# Redesigning a minibinder for a Mucorales HAUS6-domain protein

The target is a HAUS augmin-like complex subunit 6 N-terminal domain-containing protein from Mucorales.

Target sequence: MPTGALFISNLSLLGFDPIKHATGALSNIQFHEEMFTRNADNNKEFAATSHFLFQLLDRTRTRKTFRNCWPITDYRRHLREYRVAAYQWLHELLRQGCLVGQVVLRRSYFEDCRGERMNDIMASFSTHVLESIITREQHESGVLNATL

Starting binder: DDDDDDDDDDEDRLRRLRQIWEAARELFRLLQHRRGKDGKVSAEELEEHFEEYEELLEDYFRRKRRR

Predicted structure:
Amino acid sequence: MPTGALFISNLSLLGFDPIKHATGALSNIQFHEEMFTRNADNNKEFAATSHFLFQLLDRTRTRKTFRNCWPITDYRRHLREYRVAAYQWLHELLRQGCLVGQVVLRRSYFEDCRGERMNDIMASFSTHVLESIITREQHESGVLNATL
Amino acid sequence: DDDDDDDDDDEDRLRRLRQIWEAARELFRLLQHRRGKDGKVSAEELEEHFEEYEELLEDYFRRKRRR
């Protein structure tokens, strides 16, 4: 099974719903384990799924980082600006050792978001986001339990 | 005092999520080793880990749908 299946499962666990989270200019995305290995431009799929993940990871930073390109209304300009900023943040996560496994992160992969390496990047990123959410909720649950 | 009667136990749900997260991390590692090194991880071994992972997912979502 490819890493694309792992990515889809992580998104499902985190509550991603293409009808809810891929709207407007991002509507009608191909949400399945082969979405990045299609012989196609997959920038909408990347933007919808990665923005959802960034919001879960750090909502305030997501708003600031993408304020000039989100929501996507100018399809070509906003998606290009989005991918540049998203790549920079993912690269920071890689340098910090937050991304699971040994992923290769190159700017050129984000020109059309196509290929098995996109599956690896997104599976790794979503696994980190899942960990972050579990840790945050465990802390919040422990705090609520301790007050009584 | 406050009680979460209409909810799955949050600690139990978080434990199940952590089990799933641990399984996902291991699967990702195995997938990378299979691609990078001949014979280190068999297709059969990988399939067994995927089956376990999928069972954890199915149980998780089955309990969630109870609501």

Every structure and outcome here is a computer prediction, with nothing measured in a lab.

## Trial 1: Tyr60→Met + Phe61→Tyr

Both original residues sit on the binder's second helix and touch target Leu13, with Phe61 also reaching Ser12. My read on the prediction: probably a large loss in affinity.

Tyr61 hydrogen-bonds to the backbone of target Leu13, but Met60 only grazes that residue. Losing a broad ring against the leucine may be the cost, though the two changes aren't separated.

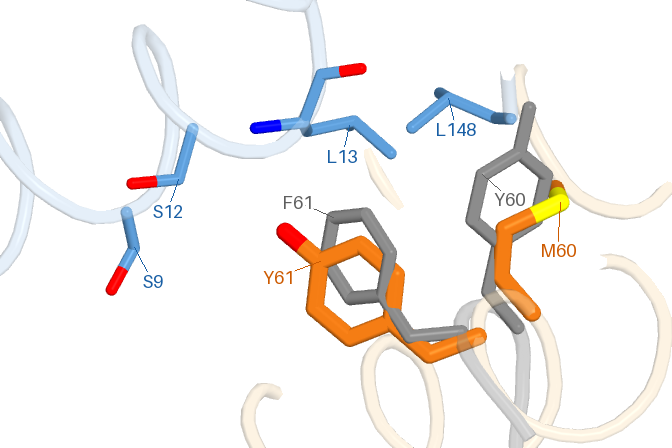
Tyr60→Met + Phe61→Tyr near target Ser12 and Leu13, with old side chains gray, new ones orange and target residues blue. Each close-up shows one of several predicted models, with close polar atoms joined by dashes; the discussion ignores those that don't recur across predictions.

## Trial 2: Arg13→His + Leu17→Met

On the binder's first helix, Arg13 forms a salt bridge with target Glu137, and Leu17 rests against target Ile134. In this variant, the predicted interaction is greatly weakened.

No reliable bound arrangement emerges. Histidine is shorter than arginine and mostly uncharged, so it may forfeit the salt bridge, but the flexible methionine could share the blame.

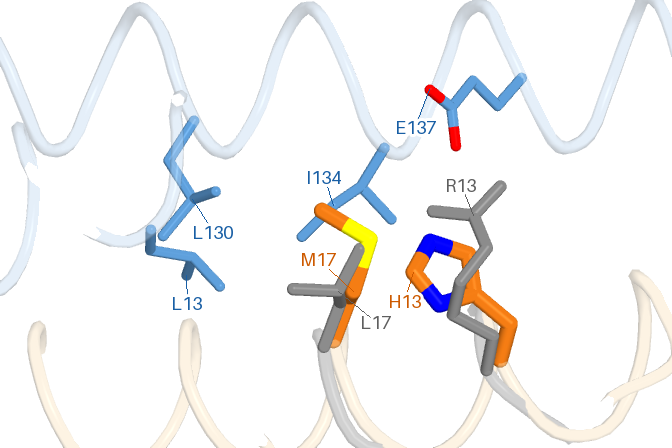
Arg13→His + Leu17→Met near target Ile134 and Glu137.

## Trial 3: Trp21→Leu + Gln32→Leu

The binder's Trp21 covers target Thr127, Leu130, Glu131 and Ile134 and hydrogen-bonds to the Thr127 backbone. Its Gln32 touches the target loop at Gly101 and Gln102, bonding to the latter's backbone. Predicted binding is reduced, tentatively.

The binder shifts, neither leucine keeps a stable contact, and binder Arg25 and Phe28 lose some of their grip. Removing both hydrogen bonds at once may leave the helix poorly anchored.

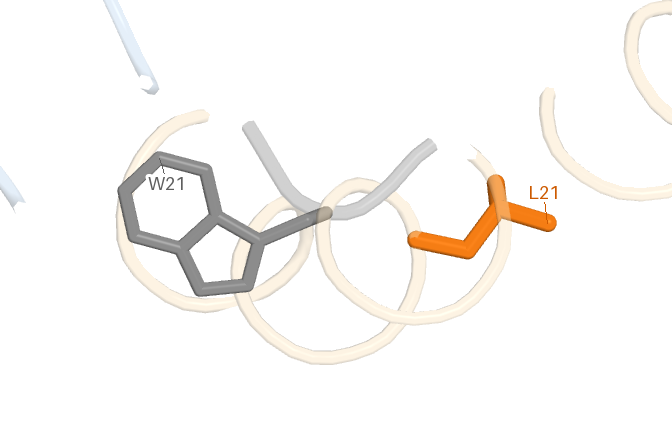
Trp21→Leu with the old binder overlaid on the new pose, where no target residue is near enough to draw.

## Trial 4: Leu17→Val + Tyr53→Trp

Binder Leu17 meets target Ile134, while Tyr53, on the second helix, lies against target Leu6 and Ser9. The variant is expected to hold the target far more loosely than the running best does.

Its placement becomes uncertain. Valine is shorter and less suited to helices, and tryptophan may be too bulky here. Either could be responsible.

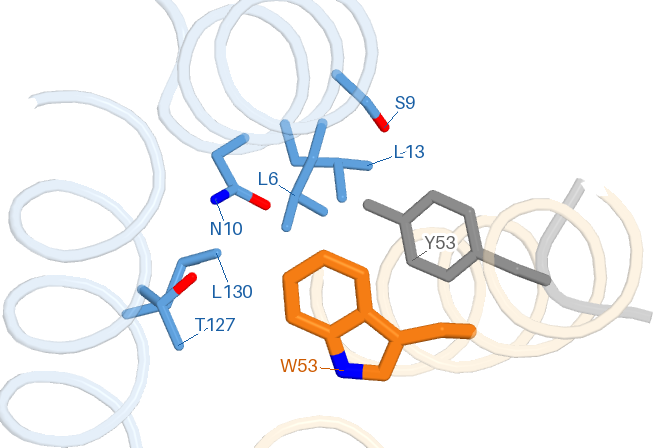
Tyr53→Trp near target Leu6, Ser9 and Asn10.

## Trial 5: Leu14→Pro + Arg35→Lys

Binder Leu14 touches target Glu137 and Gln138, and Arg35 pairs with target Asp120. I read the prediction as a probable loss in affinity.

The new residues keep the same partners, so contacts don't explain it. Proline lacks the backbone NH that a helix normally uses, making strain in the first helix a plausible cause.

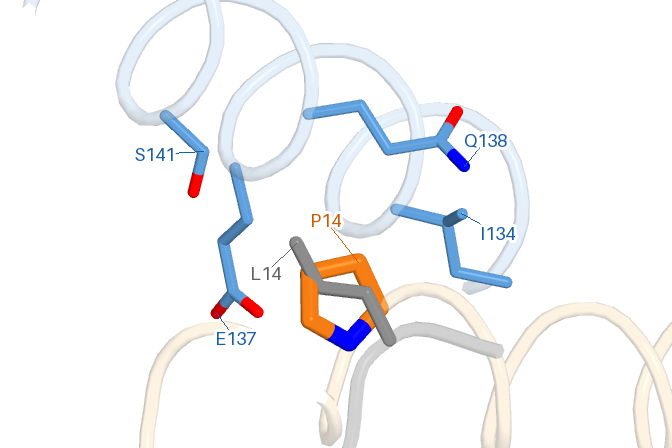
Leu14→Pro near target Glu137 and Gln138.

## Trial 6: Asp10→Arg + Phe61→Tyr

Binder Asp10 has no consistent partner, and Phe61 touches target Ser12 and Leu13. The modelled interaction is strengthened, and this variant becomes the running best.

Tyr61 stays against target Leu13 and adds a hydrogen bond to its backbone, while Arg10 finds no regular partner. The new bond may help, as may less negative charge near an acidic target helix. Tyr61 also appeared in trial 1, which points to Met60 as the problem there.

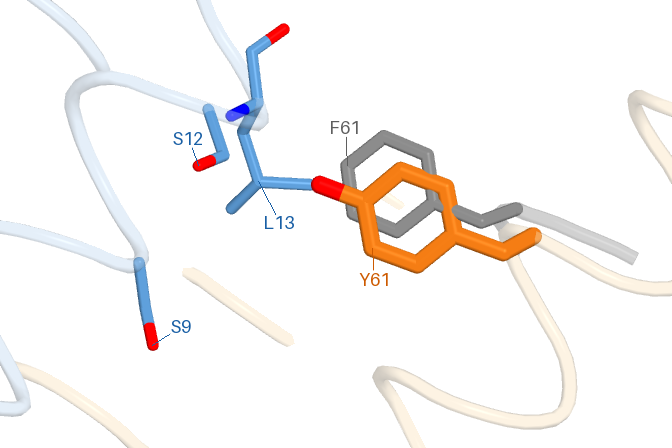
Phe61→Tyr near target Ser12 and Leu13.

## Trial 7: Leu31→Ile + Phe50→Glu

In the running best, Leu31 touches target Thr3 and Phe50 touches target Met1. Predicted binding is tentatively improved, so both substitutions are carried forward.

Ile31 keeps the Thr3 contact. Glu50 stays against target Met1 and hydrogen-bonds to its backbone, and binder Glu54 now touches it too. Acidic side chains may suit the target's amino terminus, although Ile31 could also contribute.

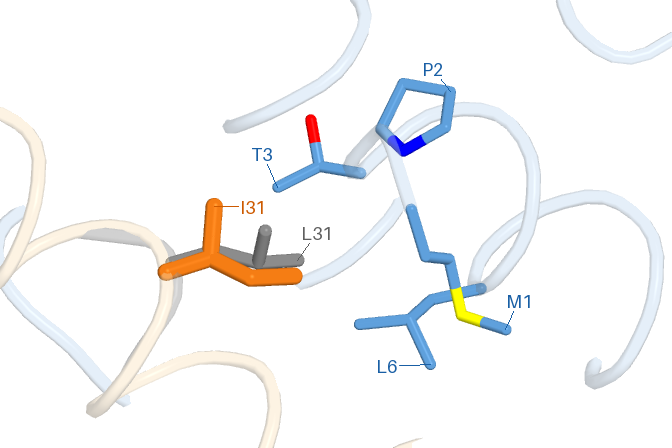
Leu31→Ile near target Met1, Pro2 and Thr3.

## Trial 8: Glu11→Arg + Gln32→Leu

Binder Glu11 hydrogen-bonds to target Asn145, and Gln32 to the backbone of target Gln102. The variant is predicted to hold on about as tightly as the running best, which stays in place.

Arg11 has no lasting contact, and Leu32 settles against target Gly101. Both hydrogen bonds appear dispensable here, perhaps because water can replace them at the interface's edges.

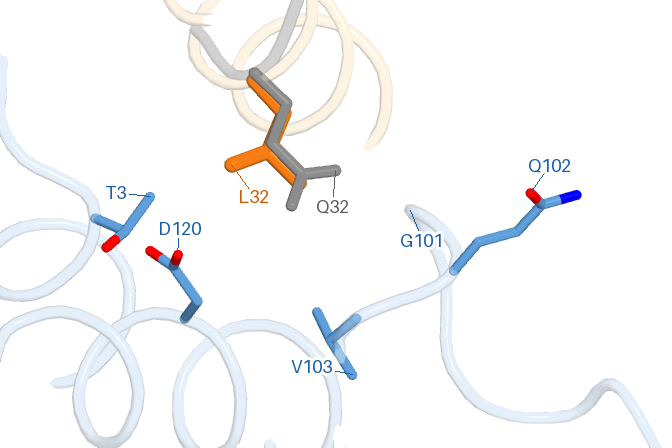
Gln32→Leu near target Gly101 and Gln102.

## Trial 9: Gln32→Leu + Tyr53→Phe

Binder Gln32 engages target Gln102, and Tyr53 lies against target Met1, Leu6 and Ser9. My reading is a probable large drop in predicted affinity.

The complex has no dependable pose. Since Leu32 was tolerated in trial 8, suspicion falls on Phe53. It lacks only tyrosine's hydroxyl, and the running best's contacts don't show why that would matter so much.

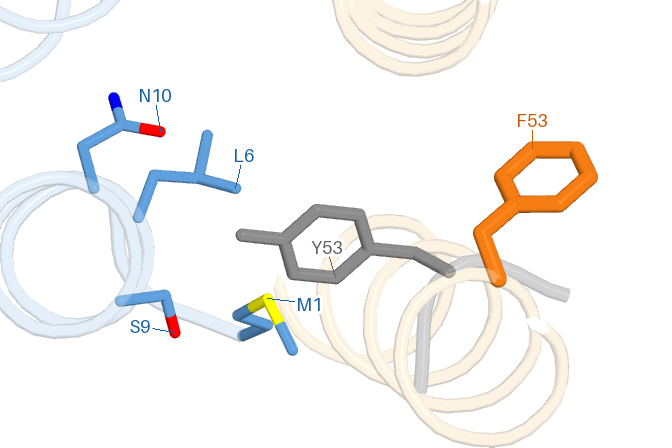
Tyr53→Phe overlaid on the earlier design's pose, near target Met1, Leu6 and Ser9.

## Trial 10: Trp21→Leu + Arg29→Glu

Binder Trp21 spans the target patch from Thr127 to Ile134, while Arg29 has no regular partner. The computed interaction is preserved, and the running best is unchanged.

Leu21 gives up target Thr127 but keeps Leu130, Glu131 and Ile134, and Glu29 stays unengaged. Binder Arg25 leaves target Val100 for a salt bridge with Glu131, which may compensate for the missing ring.

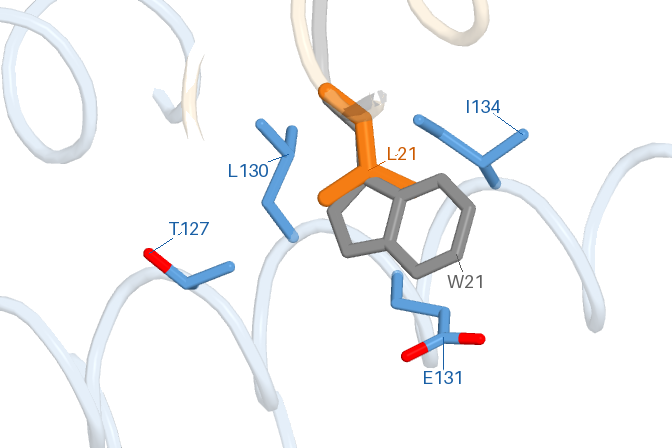
Trp21→Leu near target Thr127, Leu130, Glu131 and Ile134.

## Trial 11: Glu11→Arg + Trp21→Leu

This pair replaces the binder's hydrogen-bond partners for target Asn145 and the Thr127 backbone. Predicted binding is unchanged, tentatively, and neither substitution is kept.

Arg11 only brushes target Val143. Leu21 again meets target Leu130, Glu131 and Ile134, and binder Arg25 again pairs with Glu131. The loss in trial 3 therefore seems specific to that combination or to the earlier design.

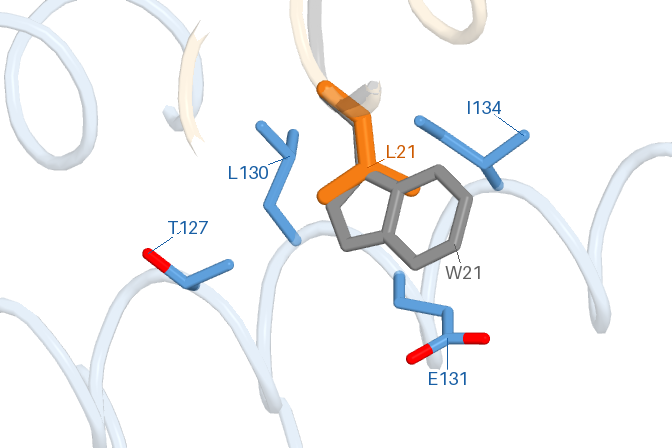
Trp21→Leu beside target Leu130, Glu131 and Ile134.

## Trial 12: Phe28→Trp + Glu50→His

Binder Phe28 nestles among target Thr3, Leu6, Val100, Gly101, Val103, Asp120, Ala123 and Ser124. Binder Glu50 bonds to the target's Met1 backbone. The modelled hold is much looser than that of the running best.

Trp28 loses target Leu6, Gly101 and Ala123, and binder Arg25 and Gln32 come away from the target loop. His50 touches Met1 without the hydrogen bond. The likeliest reading is that tryptophan is too large for the pocket, though His50 may add to the loss.

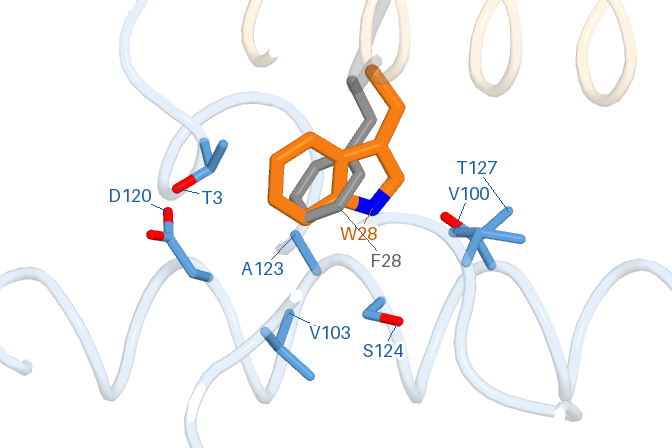
Phe28→Trp among target Thr3, Val100, Val103, Asp120 and Ser124.

## Trial 13: Arg10→Asp + Gln32→Glu

In the current running best, Arg10 forms a salt bridge with target Glu140 and touches Ser141, while Gln32 bonds to the target's Gln102 backbone. My read: probably no real difference in predicted affinity, so the running best stands.

Asp10 lets go of the target. Glu32 keeps the backbone bond and touches target Gly101. The Arg10 salt bridge looks optional, perhaps because it is exposed to water.

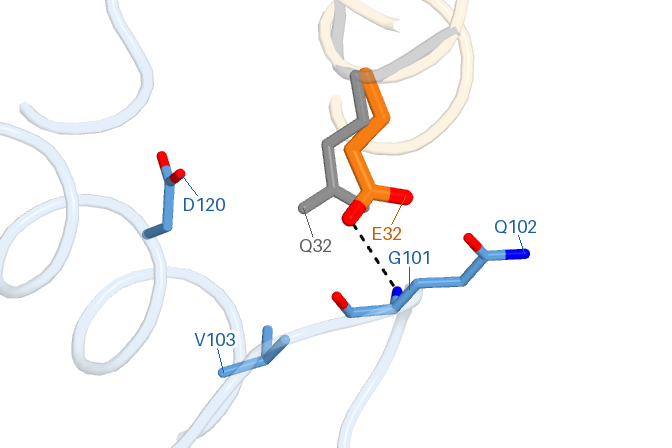
Gln32→Glu near target Gly101 and Gln102.

## Trial 14: Trp21→His + Tyr61→Trp

Binder Trp21 and Tyr61 each touch the target and bond to its backbone, at Thr127 and Leu13 respectively. The predicted interaction is maintained, and nothing is carried forward.

Both bonds disappear, but His21 touches target Thr127, Glu131 and Ile134, and Trp61 covers Ser12 and Leu13. Binder Arg25 once more pairs with target Glu131. Keeping these surfaces covered may be enough.

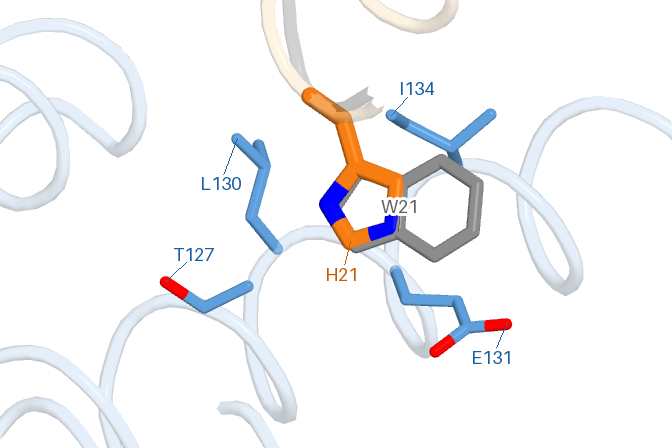
Trp21→His near target Thr127, Glu131 and Ile134.

## Trial 15: Arg18→Lys + Leu57→Tyr

Binder Arg18 lies along target Ile134 and hydrogen-bonds to Gln138, while Leu57 touches target Leu13. Binding is tentatively predicted to fall.

Lys18 hardly reaches either partner, and Tyr57 touches target Ser9 as well as Leu13. The lost hydrogen bond could matter, or tyrosine may fit less well than leucine.

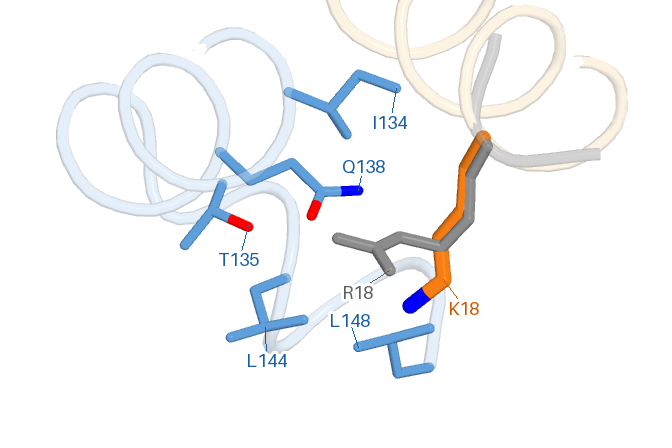
Arg18→Lys near target Ile134 and Gln138.

## Trial 16: Arg18→Lys + Arg25→Lys

Binder Arg18 engages target Ile134 and Gln138, and Arg25 touches target Val100. The expected hold is about as tight as that of the running best, which is retained.

Lys25 keeps the Val100 contact, and Lys18 again only skims its partners. Giving up Arg18 seems affordable, making Tyr57 the likelier cause of the loss in trial 15.

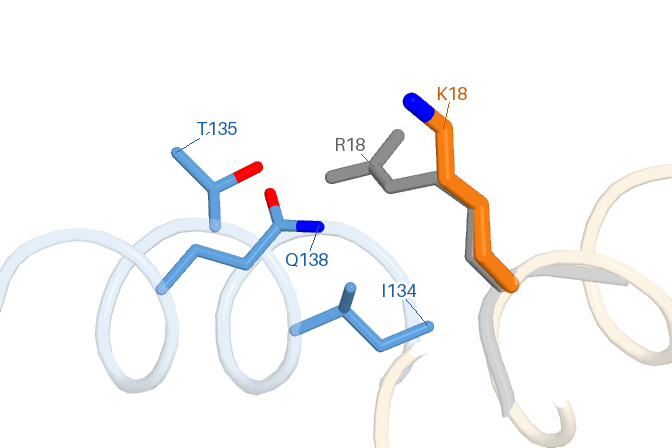
Arg18→Lys beside target Ile134, Thr135 and Gln138.

## Trial 17: Glu50→Gln + Tyr61→Met

Binder Glu50 and Tyr61 bond to the backbones of target Met1 and Leu13. I see probably no real change in predicted affinity, and the running best stays.

Gln50 and Met61 still touch those residues without the bonds, and binder Arg13 and Trp21 lose their polar links too. Binder Tyr53 gains a hydrogen bond to target Asn10, and binder Leu17 and Leu57 gain contacts, which may offset the losses.

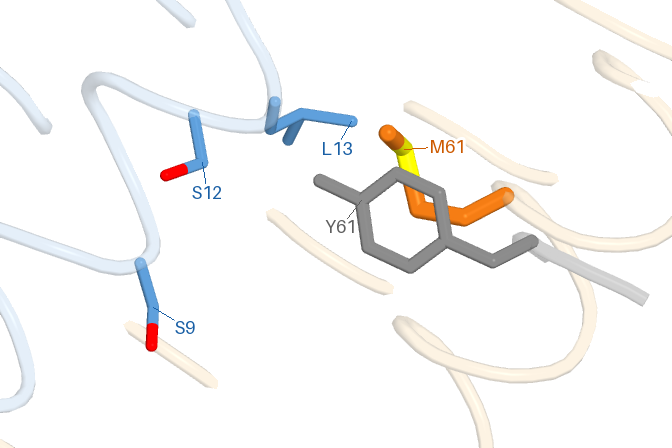
Tyr61→Met near target Ser12 and Leu13.

## Trial 18: Arg18→Thr + Leu57→Gln

Binder Arg18 meets target Ile134 and Gln138, and Leu57 meets target Leu13. The modelled interaction is weakened.

Thr18 makes only glancing contact, and Gln57 leaves Leu13, just grazing target Ser9. Because Lys18 was tolerated with similarly faint contacts, the loss of leucine against leucine is the stronger suspect.

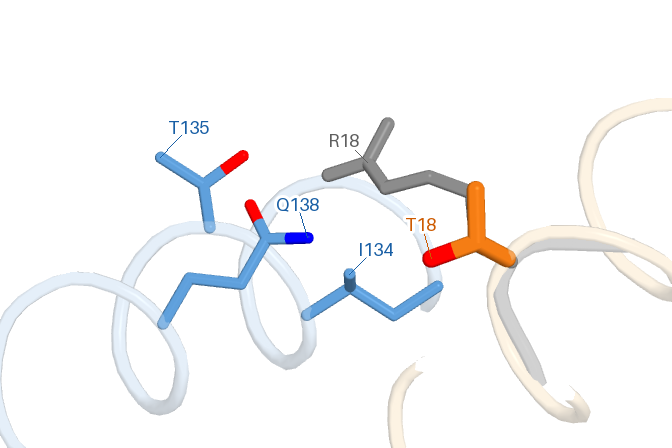
Arg18→Thr near target Ile134 and Gln138.

## What this target wants

The best design is the one from trial 7, carrying Asp10→Arg + Leu31→Ile + Phe50→Glu + Phe61→Tyr. Its interface is modelled confidently, and it is predicted to bind better than the start.

Final binder: DDDDDDDDDREDRLRRLRQIWEAARELFRLIQHRRGKDGKVSAEELEEHEEEYEELLEDYYRRKRRR

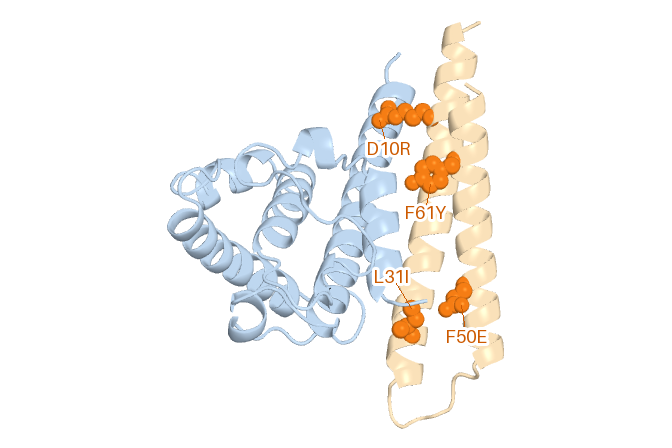
The final complex, with the target pale blue, the binder pale orange and side chains that differ from the start as orange spheres.

Substitutions always came in pairs, so these preferences are inferences. The predictions favor binder Phe28 in the pocket between the target's first helix, its Val100 loop and Ala123. They favor Tyr53 against target Leu6 and Ser9, and Leu57 and Tyr60 around target Leu13. Along the first binder helix, Leu17 against target Ile134 and Arg13 opposite Glu137 are worth keeping, as is a positive charge at 35 opposite Asp120.

There is more freedom elsewhere. Binder position 21 can take tryptophan, leucine or histidine, and 61 tyrosine, tryptophan or methionine, provided they still cover the target. Position 50 does well with glutamate or glutamine beside target Met1. The polar contacts from binder positions 10, 11, 18 and 32 appear individually expendable.

The predictions argue against enlarging Phe28, replacing Tyr53 even with phenylalanine, putting polar or bulkier residues at 57, trading Tyr60 for methionine, or placing proline inside the first helix.